Client: The target is an Hpt domain-containing protein from Gammaproteobacteria: MPDSINTQMVNDLKELMEDDFSILLETFISDANARLEDLQSAITNNDAEQLKQVAHAFKGSSANLGASKLSEICFSLENLGRESKLENAPAIYAELATEYHAVREYFTSLL

The starting nanobody, numbered sequentially along its chain, is: QVQLQESGGGLVQPGGSLRLSCAASGDTSGINMMGWYRQAPGHQRELVAVKFGEDFTVYTESVKGRFTISRDNARKMVYLQMNSLKPEDTAVYYCNAQDLGGGRLRKKPGAYWGQGTQVTVSS

Consultant: All structures and outcomes here are computed predictions, not experimental measurements.

Client: Would F56→K/L100→V in the binder tighten or loosen its grip on the target?

Consultant: Loosen it greatly, the predictions say. In the starting design, our baseline, F56 in CDR2 lies against target L24, T27, F28, S61 and L65, and L100 in CDR3 against target L13 and L16. The variant cannot be placed reliably. Burying a charge in that largely hydrophobic patch is a plausible cause, though the shorter valine may contribute.

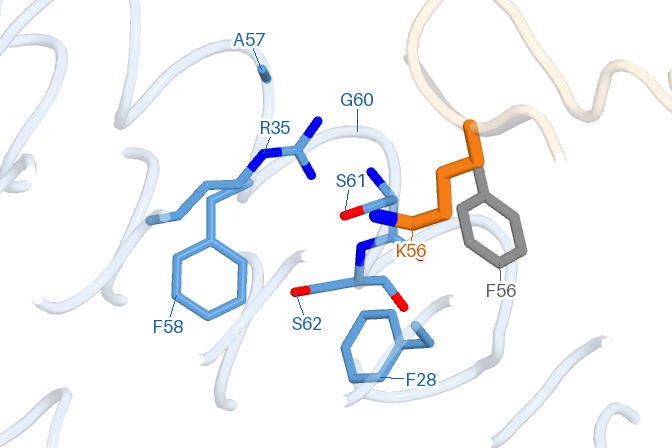
F56→K is overlaid on the earlier pose near target F28, R35 and S61, with the old side chain gray, the new one orange and target residues blue. These views use one predicted model apiece and draw its polar contacts as dashes; the text goes by what most predictions agree on, which may be fewer bonds.

Client: Should M33→L/R106→G be avoided?

Consultant: Not necessarily; it is predicted to be neutral. M33 in CDR1 rests on target M17, whereas leucine only grazes target L13 and M17. CDR3 position 106 makes no lasting contact either way. Binder N32 gains a hydrogen bond to target N64, perhaps offsetting the lighter packing. The baseline stays.

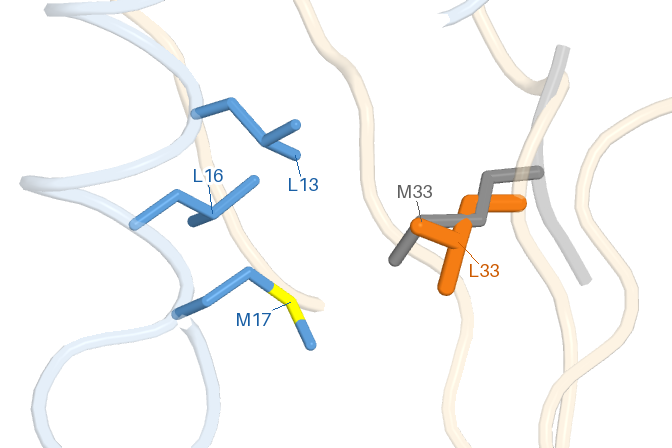
M33→L is shown with target L13, L16 and M17.

Client: Does F56→I/R106→K/K107→Q make this a weaker binder?

Consultant: Yes, weaker in the predictions, so it is dropped. Its bound position is uncertain. Neither R106 nor K107 in CDR3 steadily touches the target in the baseline, which casts suspicion on position 56. Isoleucine is hydrophobic, but branches near the backbone and may fit poorly where the ring sits.

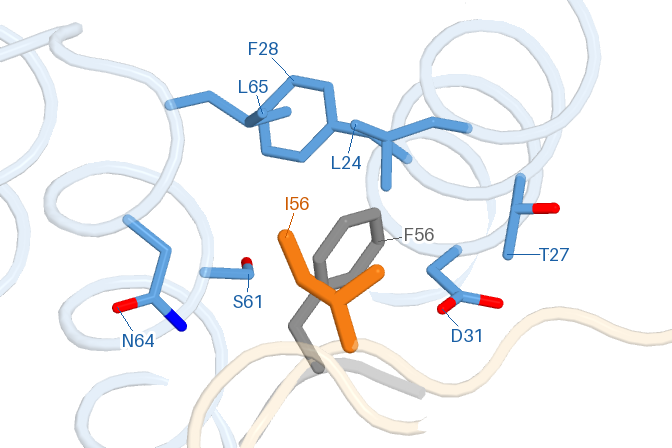
F56→I is shown among target L24, T27, F28 and L65.

Client: How should G110→A/A111→S rank against the baseline?

Consultant: Above it in predicted binding, making this the new baseline. Both CDR3 positions go from no consistent contact to brushing target L16. Such light contacts explain little. Replacing glycine may also steady the loop, but neither substitution can take the credit alone.

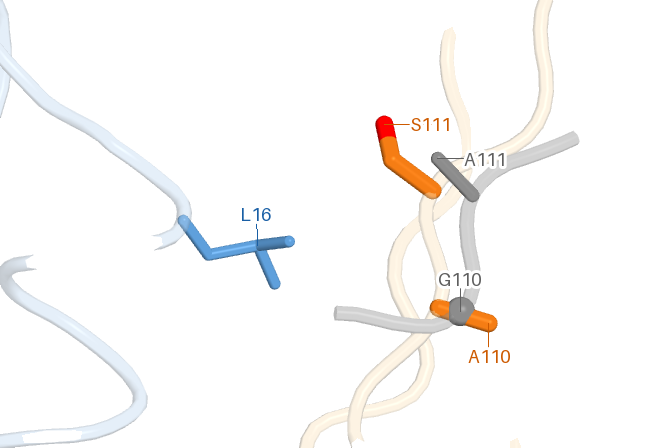
G110→A/A111→S is shown beside target L16.

Client: What happens to binding if we go with D55→G/P109→G?

Consultant: It is expected to get far weaker, and the baseline stands. D55 in CDR2 hydrogen-bonds through its backbone to target R35 and rests on target A57, while P109 in CDR3 meets target D12 and L16. No dependable complex emerges for the variant. The glycines may leave both loops too flexible.

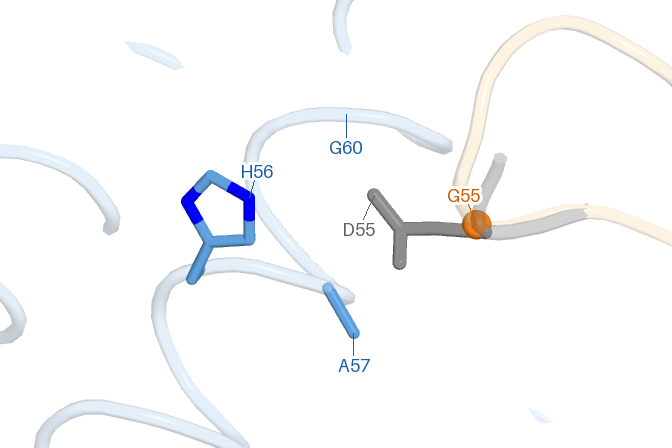
D55→G is shown near target H56, A57 and G60.

Client: Is F52→Y/D55→F/V58→T affinity-enhancing, affinity-reducing or neutral?

Consultant: Strongly affinity-reducing, as modelled, and not kept. In the baseline's CDR2, F52 contacts target N64 through packing and a backbone hydrogen bond, D55 engages target R35 and A57, and V58 covers target I23, L24 and T27. Added bulk or hydroxyl groups could disturb this fit, but the variant's placement is too uncertain to tell.

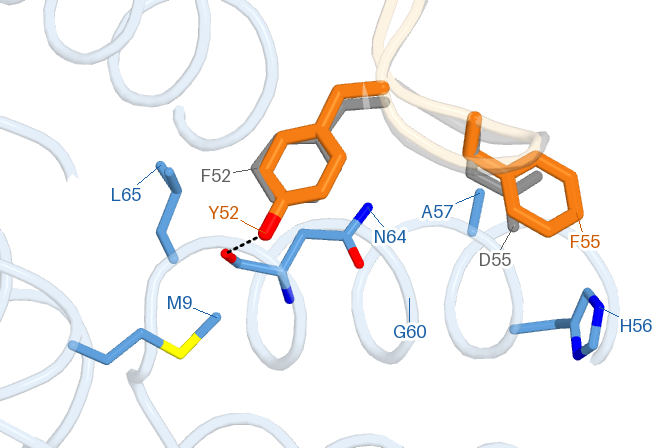
F52→Y/D55→F is shown with target A57, G60, N64 and L65.

Client: Would R106→G/P109→H/S111→F tighten or loosen the grip?

Consultant: Loosen it sharply, by prediction, so the baseline holds. There, binder R106 leans on target Q8, P109 on target D12 and L16, and S111 lightly on target L16. The variant has no clear docking position. R106→G appears in an earlier neutral variant, hinting that the new rings are the trouble, although R106 has no steady contact to lose in that background.

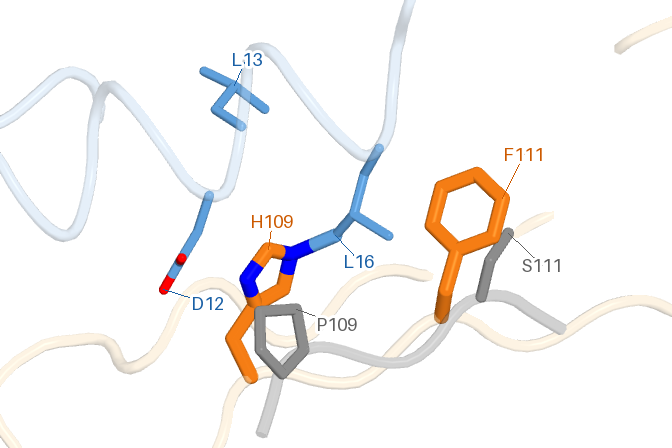
P109→H/S111→F is shown beside target D12, L13 and L16.

Client: Should F52→Y/D55→G be avoided?

Consultant: Yes, computed binding drops steeply. Binder F52 and D55 make backbone hydrogen bonds to target N64 and R35, respectively, and the variant offers no trustworthy structure for comparison. Side chains influence backbone shape, so these substitutions could upset even those bonds. Their separate effects remain unknown.

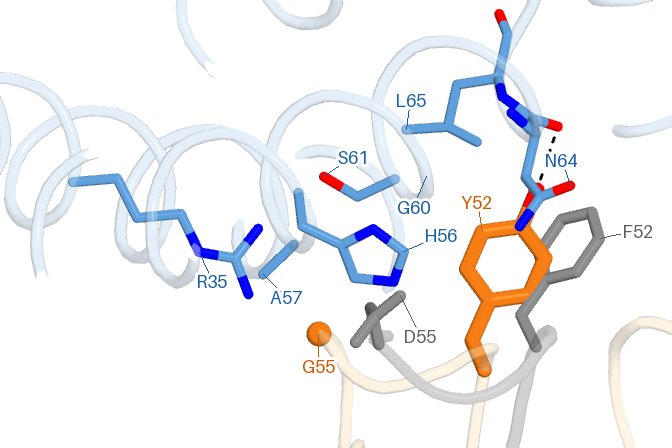
F52→Y/D55→G is shown with target R35, A57 and N64.

Client: I wonder whether D55→S/D99→H makes a weaker binder.

Consultant: Not weaker, just about equivalent in the predictions, and the baseline is unchanged. Binder S55 keeps the backbone bond to target R35 and the packing against target A57, adding a hydrogen bond to the latter's backbone. CDR3 position 99 skims target L16 either way. The negative charge at 55 therefore seems dispensable.

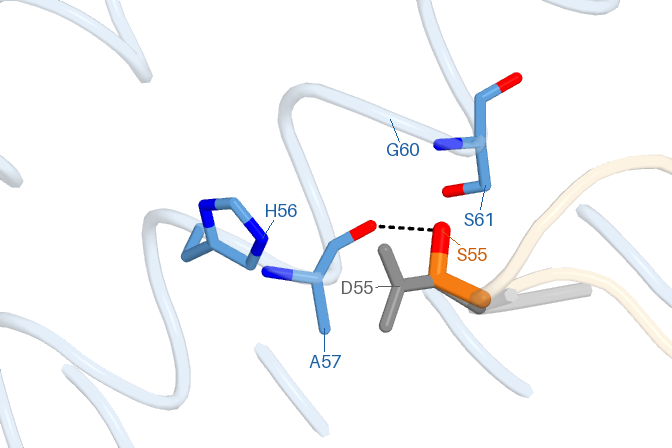
D55→S is shown near target H56, A57, G60 and S61.

Client: Where does F56→W/Y59→H rank against the baseline?

Consultant: Roughly level in modelled binding, so it is not adopted. Binder W56 occupies the same patch, trading target T27 for N64, while H59 in CDR2 loses a faint touch on target I23. Elsewhere, binder L47, F52 and L100 gain packing, D55 and V58 lose some, and F52 loses its backbone bond to target N64. The gains and losses may cancel.

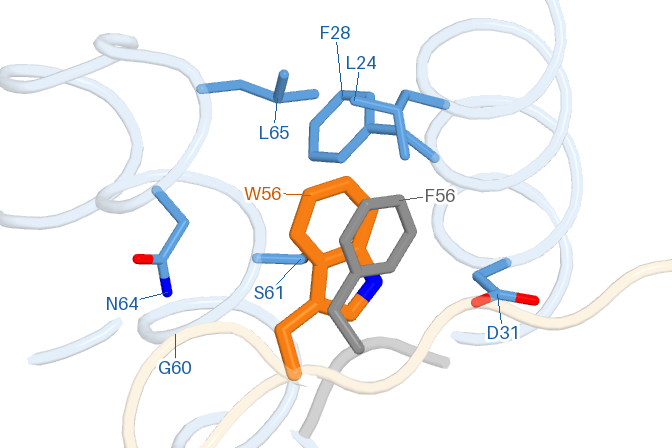
F56→W is shown among target L24, F28, N64 and L65.

Client: What happens with D55→A/F56→K/A110→P?

Consultant: Predicted binding gets much weaker, and we keep the baseline. With no credible bound arrangement, the fate of binder D55's bond to target R35, F56's hydrophobic packing and A110's light touch on target L16 is unknown. Lysine at 56 is again suspect, but the alanine or the rigid proline could also matter.

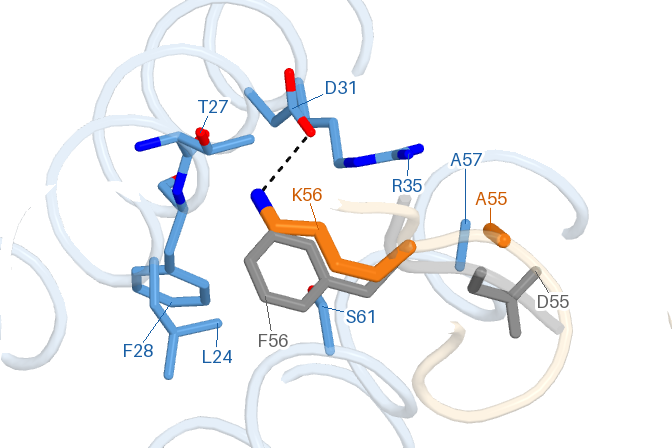
D55→A/F56→K is shown with target L24, F28, R35 and A57.

Client: Classify M33→L/F52→Q by its effect on affinity.

Consultant: Affinity-enhancing, as computed, and it becomes the baseline. Binder L33 sits against target M17 and L24, as methionine does. Binder Q52 retains the contacts with target N64, adds a hydrogen bond to its backbone and reaches target L65. Binder N32 also bonds to that backbone, while Q98 and L100 gain packing and F56 and V58 lose some. Glutamine's amide plausibly suits this exposed backbone, though its effect is not isolated.

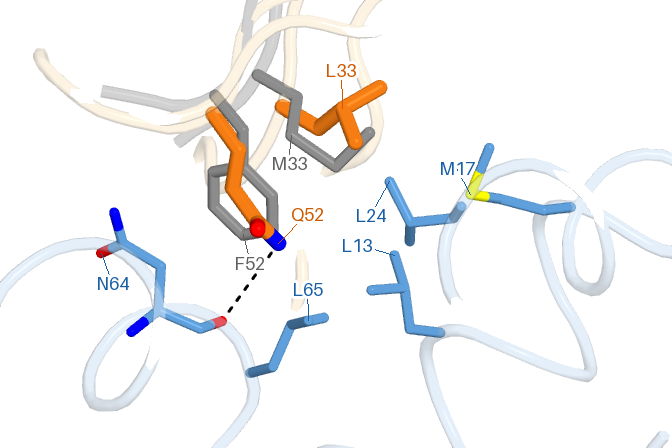
M33→L/F52→Q is shown with target M17, L24, N64 and L65.

Client: Would Q98→A/A110→K tighten or loosen the grip?

Consultant: Loosen it, according to the predictions, so it is set aside. Q98 in CDR3 lies across target L16 and M17, whereas alanine scarcely reaches L16. Binder K110 only brushes target L16, as before. Lost reach at 98 is the likely cost, even though binder F56 regains target L65.

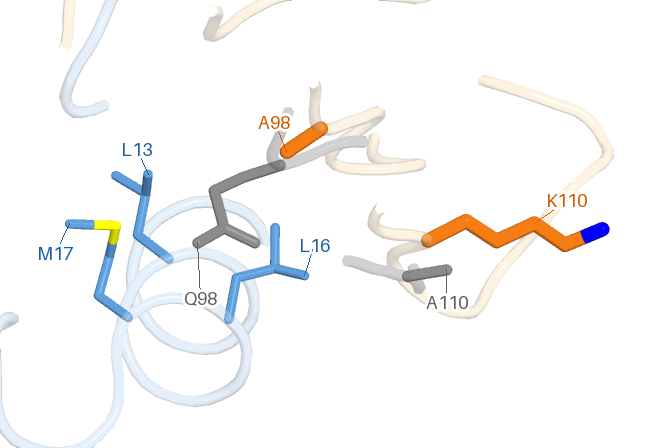
Q98→A/A110→K is shown beside target L13, L16 and M17.

Client: Should we avoid L100→S/S111→K?

Consultant: Yes, binding is expected to drop. Binder L100 nestles against target M9, D12 and L13; serine merely grazes target D12 and L16. Binder K111 packs against target L16, hydrogen-bonds to its backbone and forms a salt bridge with target E18. CDR2 gains packing too, but binder N32 and L33 lose contacts. New polar bonds apparently do not repay the lost hydrophobic cover.

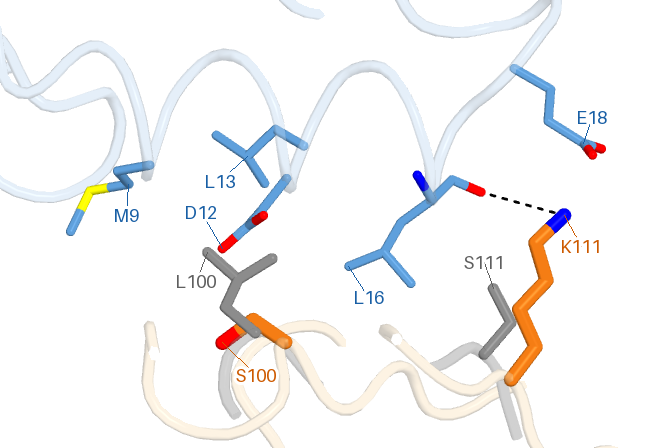
L100→S/S111→K is shown with target M9, L13, L16 and E18.

Client: Does E54→D/D99→N/S111→T weaken the binder?

Consultant: Yes, it is predicted to be far weaker, and is discarded. In the baseline, binder E54 in CDR2 just reaches target H56, and binder D99 and S111 just reach target L16. The variant has no convincing placement. These marginal contacts do not explain so large a loss from conservative substitutions.

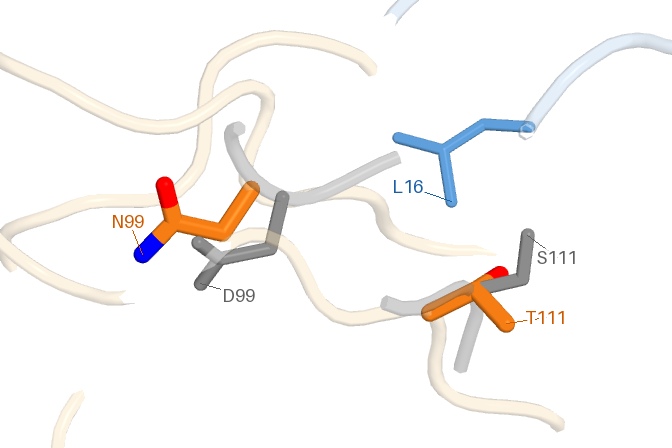
D99→N/S111→T is shown beside target L16.

Client: How should F56→M/Q98→K/D99→E be ranked?

Consultant: Above the baseline in predicted binding, so it takes over. Binder M56 keeps target L24, T27 and F28 but gives up S61. Binder K98 still spans target L16 and M17, and E99 still skims target L16. Binder V58 regains target I23, and G101 gains a backbone hydrogen bond to target D12 as L100 loses contact with that residue. Flexible methionine may mould to the patch, and lysine's long stem can pack like glutamine's, but the contributions cannot be separated.

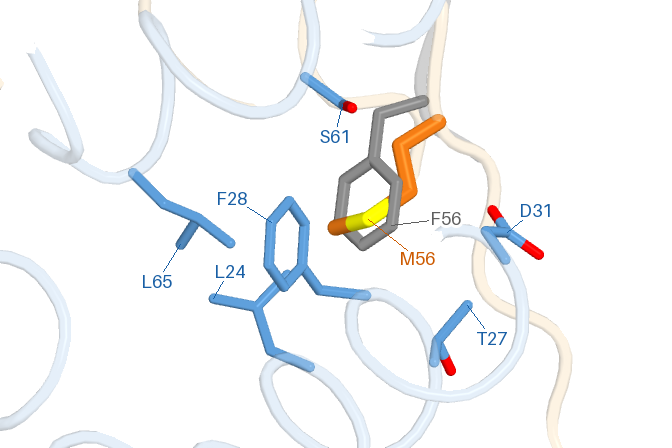
F56→M is shown among target L24, T27, F28 and S61.

Client: What happens to binding with D55→G/L100→R/P109→Q?

Consultant: It gets far weaker in the predictions, leaving the baseline in place. Binder G55 loses target R35, A57 and G60, and only grazes N64. Binder R100 exchanges packing on target M9 and L13 for a faint touch on M9, and Q109 lets go of target D12 and L16. Binder N32, L33 and Q52 also lose contacts. Together, these losses seem to outweigh binder Y37's new hydrogen bond to target D20 and M56's contact with target L65.

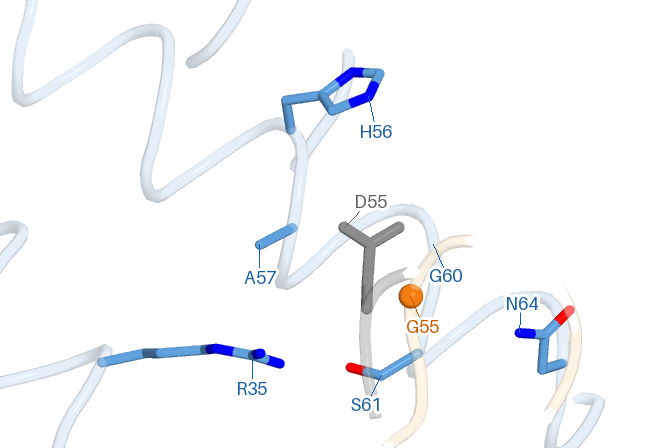
D55→G is shown near target R35, A57, G60 and N64.

Client: Which design is best overall?

Consultant: The one carrying M33→L/F52→Q/F56→M/Q98→K/D99→E/G110→A/A111→S. Its interface is modelled with confidence, and it is predicted to bind far better than the start: QVQLQESGGGLVQPGGSLRLSCAASGDTSGINLMGWYRQAPGHQRELVAVKQGEDMTVYTESVKGRFTISRDNARKMVYLQMNSLKPEDTAVYYCNAKELGGGRLRKKPASYWGQGTQVTVSS

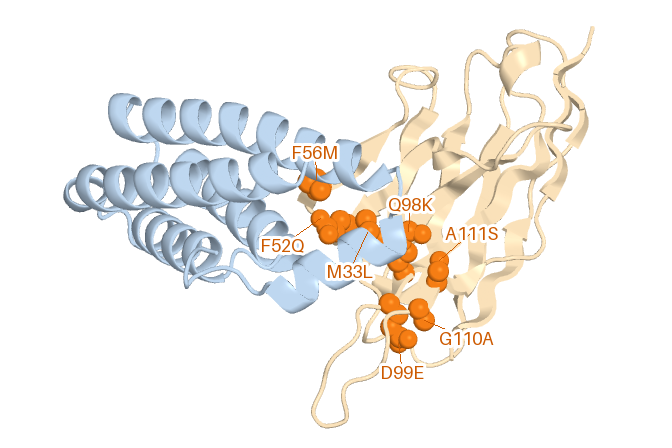
The final complex is shown with the target pale blue, the binder pale orange and side chains that differ from the start as orange spheres.

Client: What does this target want from a binder?

Consultant: The predictions favor hydrophobic cover on its helices, edged with hydrogen bonds. In CDR2, that means methionine or an aromatic residue at 56 against target L24, T27 and F28, with valine at 58 alongside. Glutamine at 52 and CDR1's N32 bond to the backbone of target N64, and aspartate or serine at 55 preserves the backbone bond to target R35. Leucine or methionine at 33 covers target M17 and L24, while framework L47 meets target D20.

In CDR3, they favor a long side chain at 98 over target L16 and M17, leucine at 100 against target M9 and L13, G101's backbone bond to target D12, and proline at 109 against target D12 and L16, followed by alanine and serine.

They disfavor variants with lysine or isoleucine at binder position 56, tyrosine at 52, glycine, alanine or phenylalanine at 55, alanine at 98, or the replacements tried for L100 and P109. Each of these comes with other substitutions, so the individual preferences remain inferences.